Side-chain changes in an antibody Fv modelled against a FeoA domain-containing protein

The starting design is an antibody Fv set against the N-terminal segment and an adjoining strand surface of a FeoA domain-containing protein from Desulfovibrionales. All structures and binding outcomes here are computed predictions, with no experimental affinity data behind them.

Target sequence: MGAYPLNHFPSGSKVTISSLNAGNGARSKLYAMGLTPGTSIEITSCGGGPCRMKVRNSELVLGQGLASKILAFSSE

Starting design: VH: EVQLQESGPSLVKPSQTLSLTCSVTGDSITSGPWSWIRKFPGNKLEYMGYISYSGSAYYHPSLKSRISITRDTSKNQYYLQLNSVTTEDTATYYCARDPLDYWGQGTSVTVSS VL: DIVLTQSPATLSVTPGDSVSLSCRASQSVGTLLHWYQQKSHESPRLLIKYASTRVSGIPSRFSGSGSGTDFTLSINSVETEDFGMYFCQQVFTLPNTFGGGTKLEIK

Residues are numbered sequentially along each chain. Heavy-chain CDR-H1 and CDR-H2 cover target Y4, H8, F9 and P10, while CDR-H3 reaches target M1, G2 and Y4. The light chain meets target M1 to A3 and P5, along with the strand residues S18, S19 and F73. Each mutant is made from, and compared with, the working design, meaning the best one so far.

In this binder, heavy-chain Y50W+P99L is predicted to reduce binding sharply. Y50 in CDR-H2 lies against target Y4 and hydrogen-bonds to target H8, and P99 in CDR-H3 touches target M1. The larger replacements may crowd these sites, but the mutant has no reliable pose and neither change can be singled out. Both are dropped.

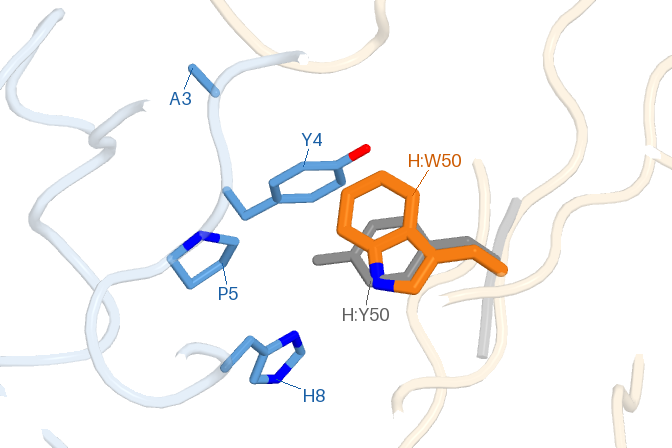
Heavy-chain Y50W, laid onto the earlier pose, near target Y4, P5 and H8, with the old side chain gray, the new one orange and target residues blue. Only one of the repeated predictions is pictured each time, with dashes for its possible hydrogen bonds; the text follows the consensus of the predictions, so the two can differ.

Heavy-chain P33F is predicted to be favorable for binding. The proline in CDR-H1 touches only target Y4, whereas phenylalanine also reaches M1, H8 and F9. A large aromatic ring probably suits this cluster of target rings by burying surface that proline leaves open. The change enters the working design.

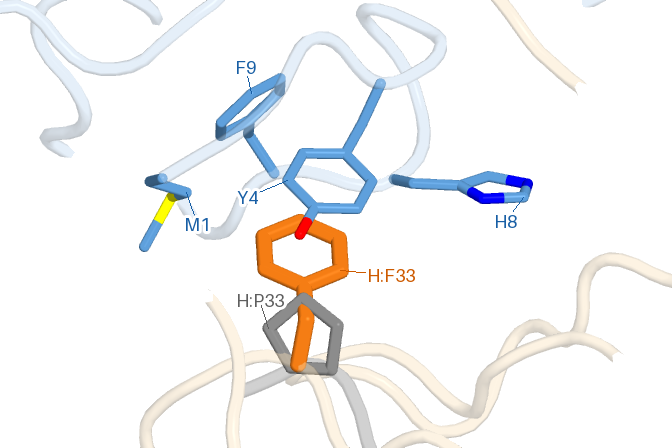
Heavy-chain P33F with target M1, Y4, H8 and F9.

It seems from the modelling that the heavy-chain S56F variant binds the target about as strongly as the working design. Serine and phenylalanine at this CDR-H2 position both rest on target H8, so the added bulk finds no new partner. Serine stays.

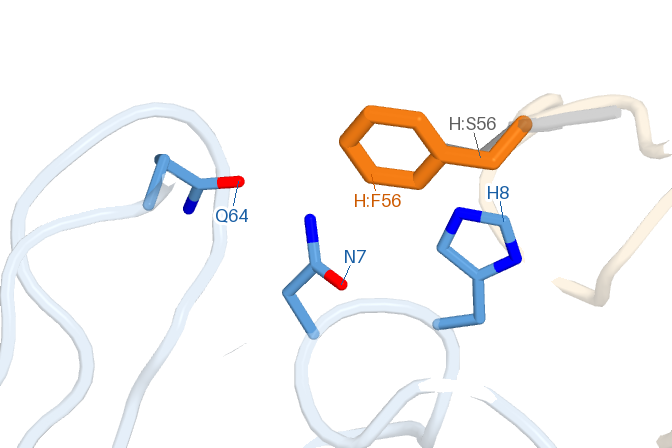
Heavy-chain S56F with target N7, H8 and Q64.

For the binder carrying light-chain L94G, the computed association with the target is strongly disfavored relative to the working design. L94 in CDR-L3 makes a nonpolar contact with target P5, and the mutant cannot be placed with confidence. Glycine removes that side chain and may also loosen the loop. Leucine is retained.

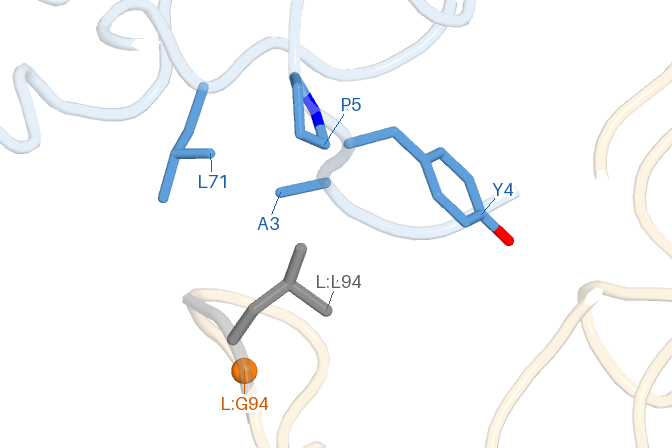
Light-chain L94G with target A3, Y4, P5 and L71.

In this binder, light-chain N96Y is expected to boost binding. The CDR-L3 asparagine has no consistent contact with the target, but tyrosine lies against target G2 and A3 and hydrogen-bonds to the A3 backbone. Such small residues leave the main chain accessible, which plausibly suits a long ring with a polar tip. The change is carried forward.

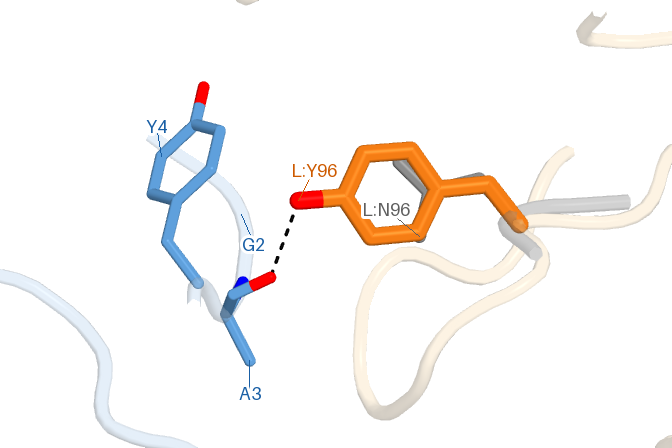
Light-chain N96Y with target G2, A3 and Y4.

Light-chain L32F is predicted to be unfavorable for binding. Both side chains at this CDR-L1 position contact target F73, so the contacts do not explain the loss, although the ring may be too bulky. Leucine remains.

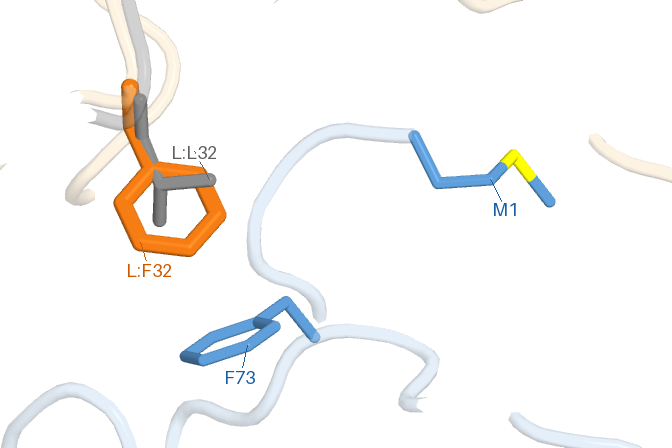
Light-chain L32F with target M1 and F73.

It seems that the heavy-chain F33L+Y53N variant, as modelled, binds less strongly than the working design. L33 keeps target Y4 but gives up M1 and H8. In CDR-H2, Y53 lies on target F9 and P10 and hydrogen-bonds to the F9 backbone, whereas asparagine keeps only P10. Heavy-chain D98 also loses target Y4, which light-chain L94 now touches. Thinner coverage of the target's rings is a likely cause, though the changes cannot be separated. Neither is kept.

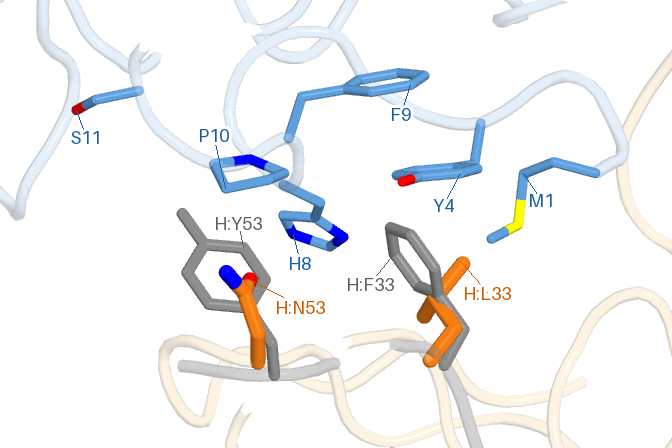
Heavy-chain F33L+Y53N with target M1, Y4, H8, F9, P10 and S11.

For the binder carrying heavy-chain Y53P+S54G and light-chain V91T, the predicted association is favored over the working design. P53 gives up the hydrogen bond to target F9 and only grazes H8 and P10, while heavy-chain S52 gains contact with H8. Position 54 has no lasting target contact before or after. In CDR-L3, T91 preserves valine's contact with target G2 and its backbone hydrogen bond to A3. Proline and glycine may reshape CDR-H2, and threonine adds a hydroxyl near the target's main chain, but no single change can take the credit. All three are adopted.

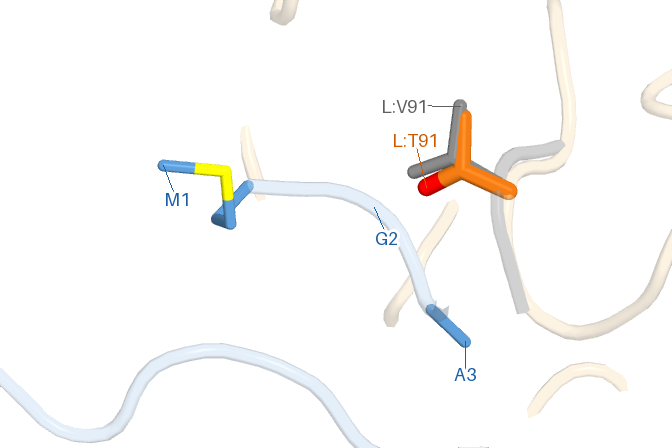
Light-chain V91T with target M1, G2 and A3.

In this binder, heavy-chain D101N leaves predicted binding essentially unaltered. Neither residue at this CDR-H3 position engages the target consistently, which may be why removing the charge matters little. Aspartate stays.

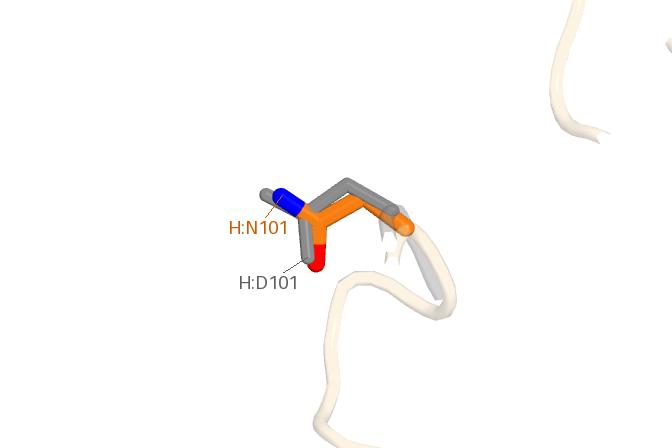
Heavy-chain D101N, with no target residue close enough to be drawn.

Heavy-chain D98G is computed to be neutral for binding. The CDR-H3 aspartate touches and hydrogen-bonds to target Y4, which glycine only brushes. In exchange, heavy-chain P99 gains target G2 and Y4, and light-chain H34 hydrogen-bonds to the backbone of target M1. Losses and gains appear to cancel, and the working design is unchanged.

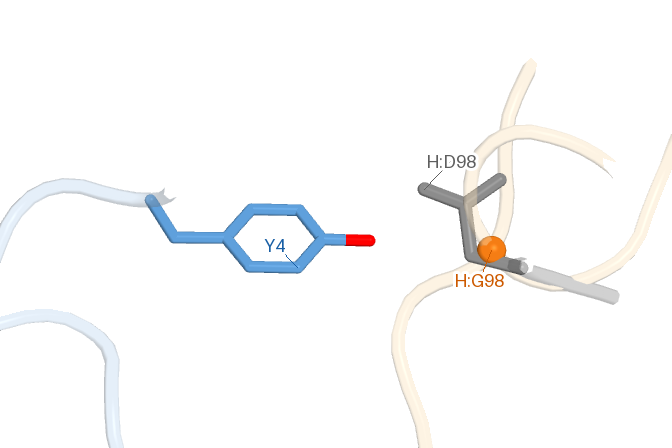
Heavy-chain D98G with target Y4.

It seems from the prediction that the heavy-chain D98G+L100G variant binds more strongly than the working design. G98 again gives up the bond to target Y4, and G100 lightly touches target M1, which leucine does not engage. Heavy-chain D101 and light-chain H34 now pack against M1, with H34 again bonding to its backbone. Since D98G alone is neutral, L100G makes the difference in this background, perhaps by letting CDR-H3 settle around the methionine. Both changes are carried forward.

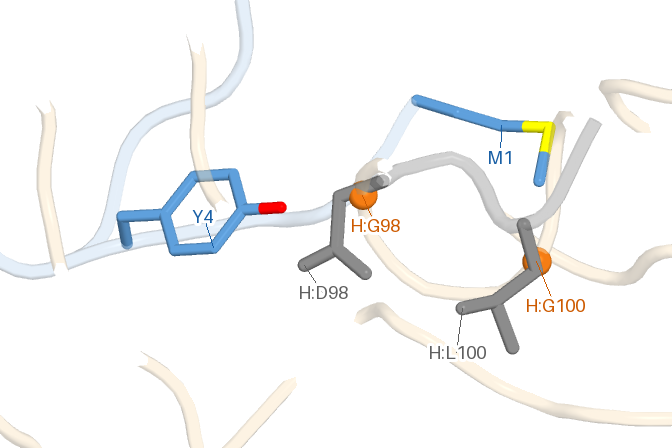
Heavy-chain D98G+L100G with target M1 and Y4.

For the binder carrying heavy-chain G100K and light-chain L32I+L94I, the modelled association is heavily disfavored relative to the working design. K100 has no stable target contact, I32 still meets target F73, and I94 shifts from target P5 to L71. Target M1 loses its contact with heavy-chain D101 and its bond to light-chain H34, and target G2 loses light-chain Y96. The long, charged lysine may disturb the fit around M1, but the shift away from P5 could matter too. All three are dropped.

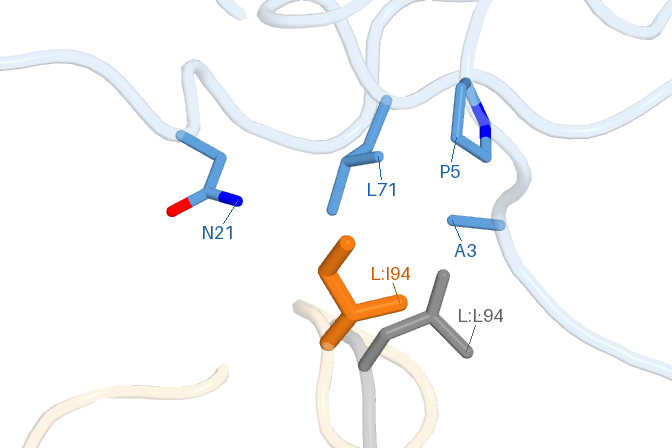
Light-chain L94I with target A3, P5, N21 and L71.

In this binder, heavy-chain F33R is predicted to reduce binding greatly. F33 sits among target Y4, H8 and F9, and the arginine mutant yields no dependable pose. Burying a flexible, charged side chain among these rings is probably costly. Phenylalanine is retained.

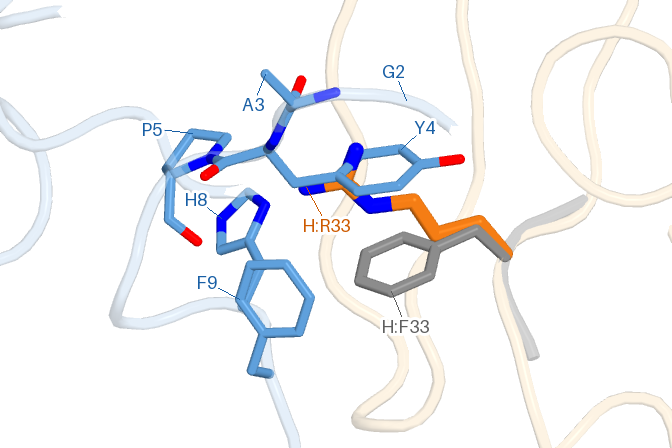
Heavy-chain F33R, laid onto the earlier pose, near target Y4, P5, H8 and F9.

Heavy-chain F33L+D101Y with light-chain Y96H is expected to be highly unfavorable for binding. L33 holds target Y4 but loses H8 and F9, while Y101 touches target M1 as aspartate does. The shorter H96 keeps target Y4 but loses G2, A3 and the backbone hydrogen bond. A new bond from light-chain Y50 to the backbone of target S74 evidently does not compensate. Undoing two earlier gains plausibly explains the result, though their shares are unknown. None of the changes is kept.

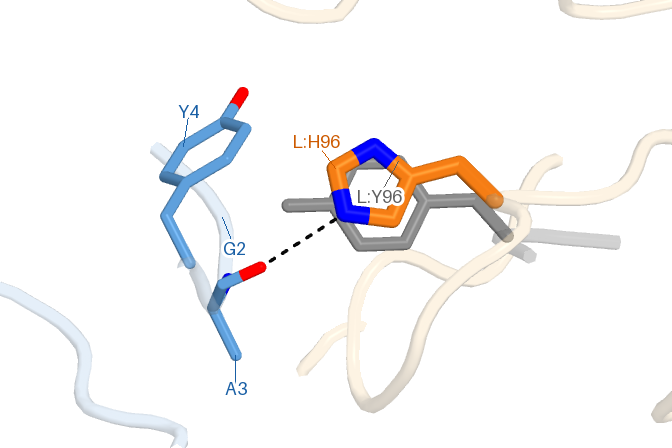
Light-chain Y96H with target G2, A3 and Y4.

It seems that the heavy-chain Y50L variant, in the model, binds far less strongly than the working design. Leucine still touches target Y4 but loses both the packing and the hydrogen bond with target H8, and light-chain Y96 loses Y4. The site appears to need tyrosine's reach and hydroxyl as well as nonpolar surface. Tyrosine stays.

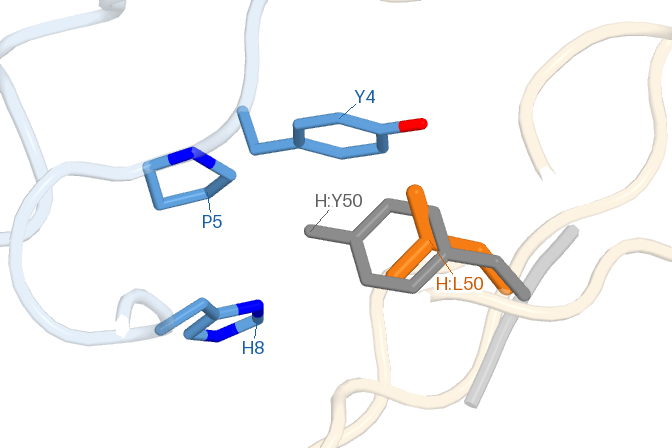
Heavy-chain Y50L with target Y4, P5 and H8.

For the binder carrying heavy-chain S56Y and light-chain L32V, the predicted association is on par with the working design. Y56 keeps target H8 and adds a hydrogen bond to the backbone of target G48, while V32 still meets target F73. Light-chain T91 and Y96 lose target G2, however, and light-chain F92 loses its packing on target S18. These effects may offset one another, and neither change is adopted.

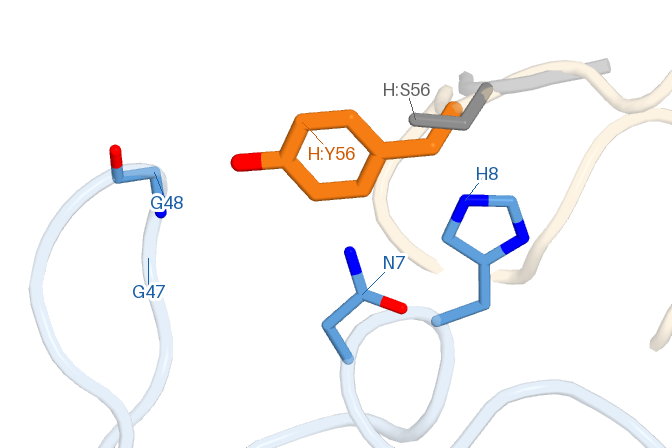
Heavy-chain S56Y with target N7, H8, G47 and G48.

The best design overall carries heavy-chain P33F+Y53P+S54G+D98G+L100G and light-chain V91T+N96Y. It is predicted to bind far better than the starting design, with a confidently modelled interface.

Final design: VH: EVQLQESGPSLVKPSQTLSLTCSVTGDSITSGFWSWIRKFPGNKLEYMGYISPGGSAYYHPSLKSRISITRDTSKNQYYLQLNSVTTEDTATYYCARGPGDYWGQGTSVTVSS VL: DIVLTQSPATLSVTPGDSVSLSCRASQSVGTLLHWYQQKSHESPRLLIKYASTRVSGIPSRFSGSGSGTDFTLSINSVETEDFGMYFCQQTFTLPYTFGGGTKLEIK

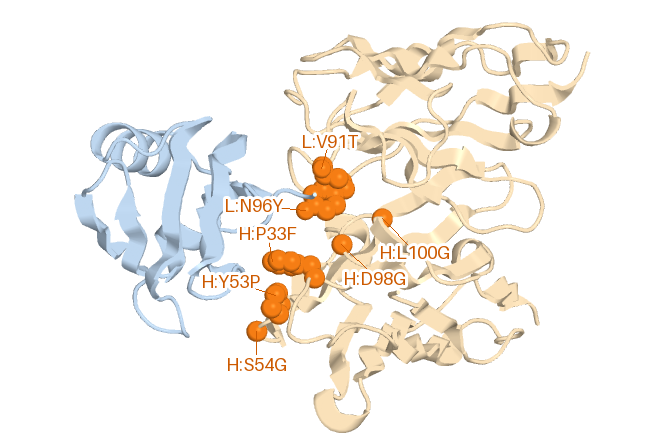
The whole final complex, with the target pale blue, the binder pale orange and side chains that differ from the start as orange spheres.

The predictions favor a binder that encloses the target's N-terminus and covers the rings just beyond it. Target Y4, H8 and F9 are best met by phenylalanine at heavy-chain 33, with tyrosine at heavy-chain 50 packing on Y4 and hydrogen-bonding to H8. Target G2 and A3 suit tyrosine at light-chain 96 and a backbone pairing from light-chain 91, while target P5 suits leucine at light-chain 94. Glycines at heavy-chain 98 and 100 are favored together, apparently making room for target M1, which is surrounded by heavy-chain P99 and D101 and light-chain H34, L46, K49, Y50 and T91. At the strands, light-chain F92 covers target S18 and S19, and a medium-sized aliphatic residue at light-chain 32 suffices for target F73. Heavy-chain P53 and G54 are supported only in combination with light-chain T91.

The predictions argue against arginine at heavy-chain 33, leucine at heavy-chain 50, glycine at light-chain 94 and phenylalanine at light-chain 32. Leucine at heavy-chain 33 and lysine at heavy-chain 100 are also suspect, though seen only alongside other changes. Aromatic bulk at heavy-chain 56 brings no predicted gain.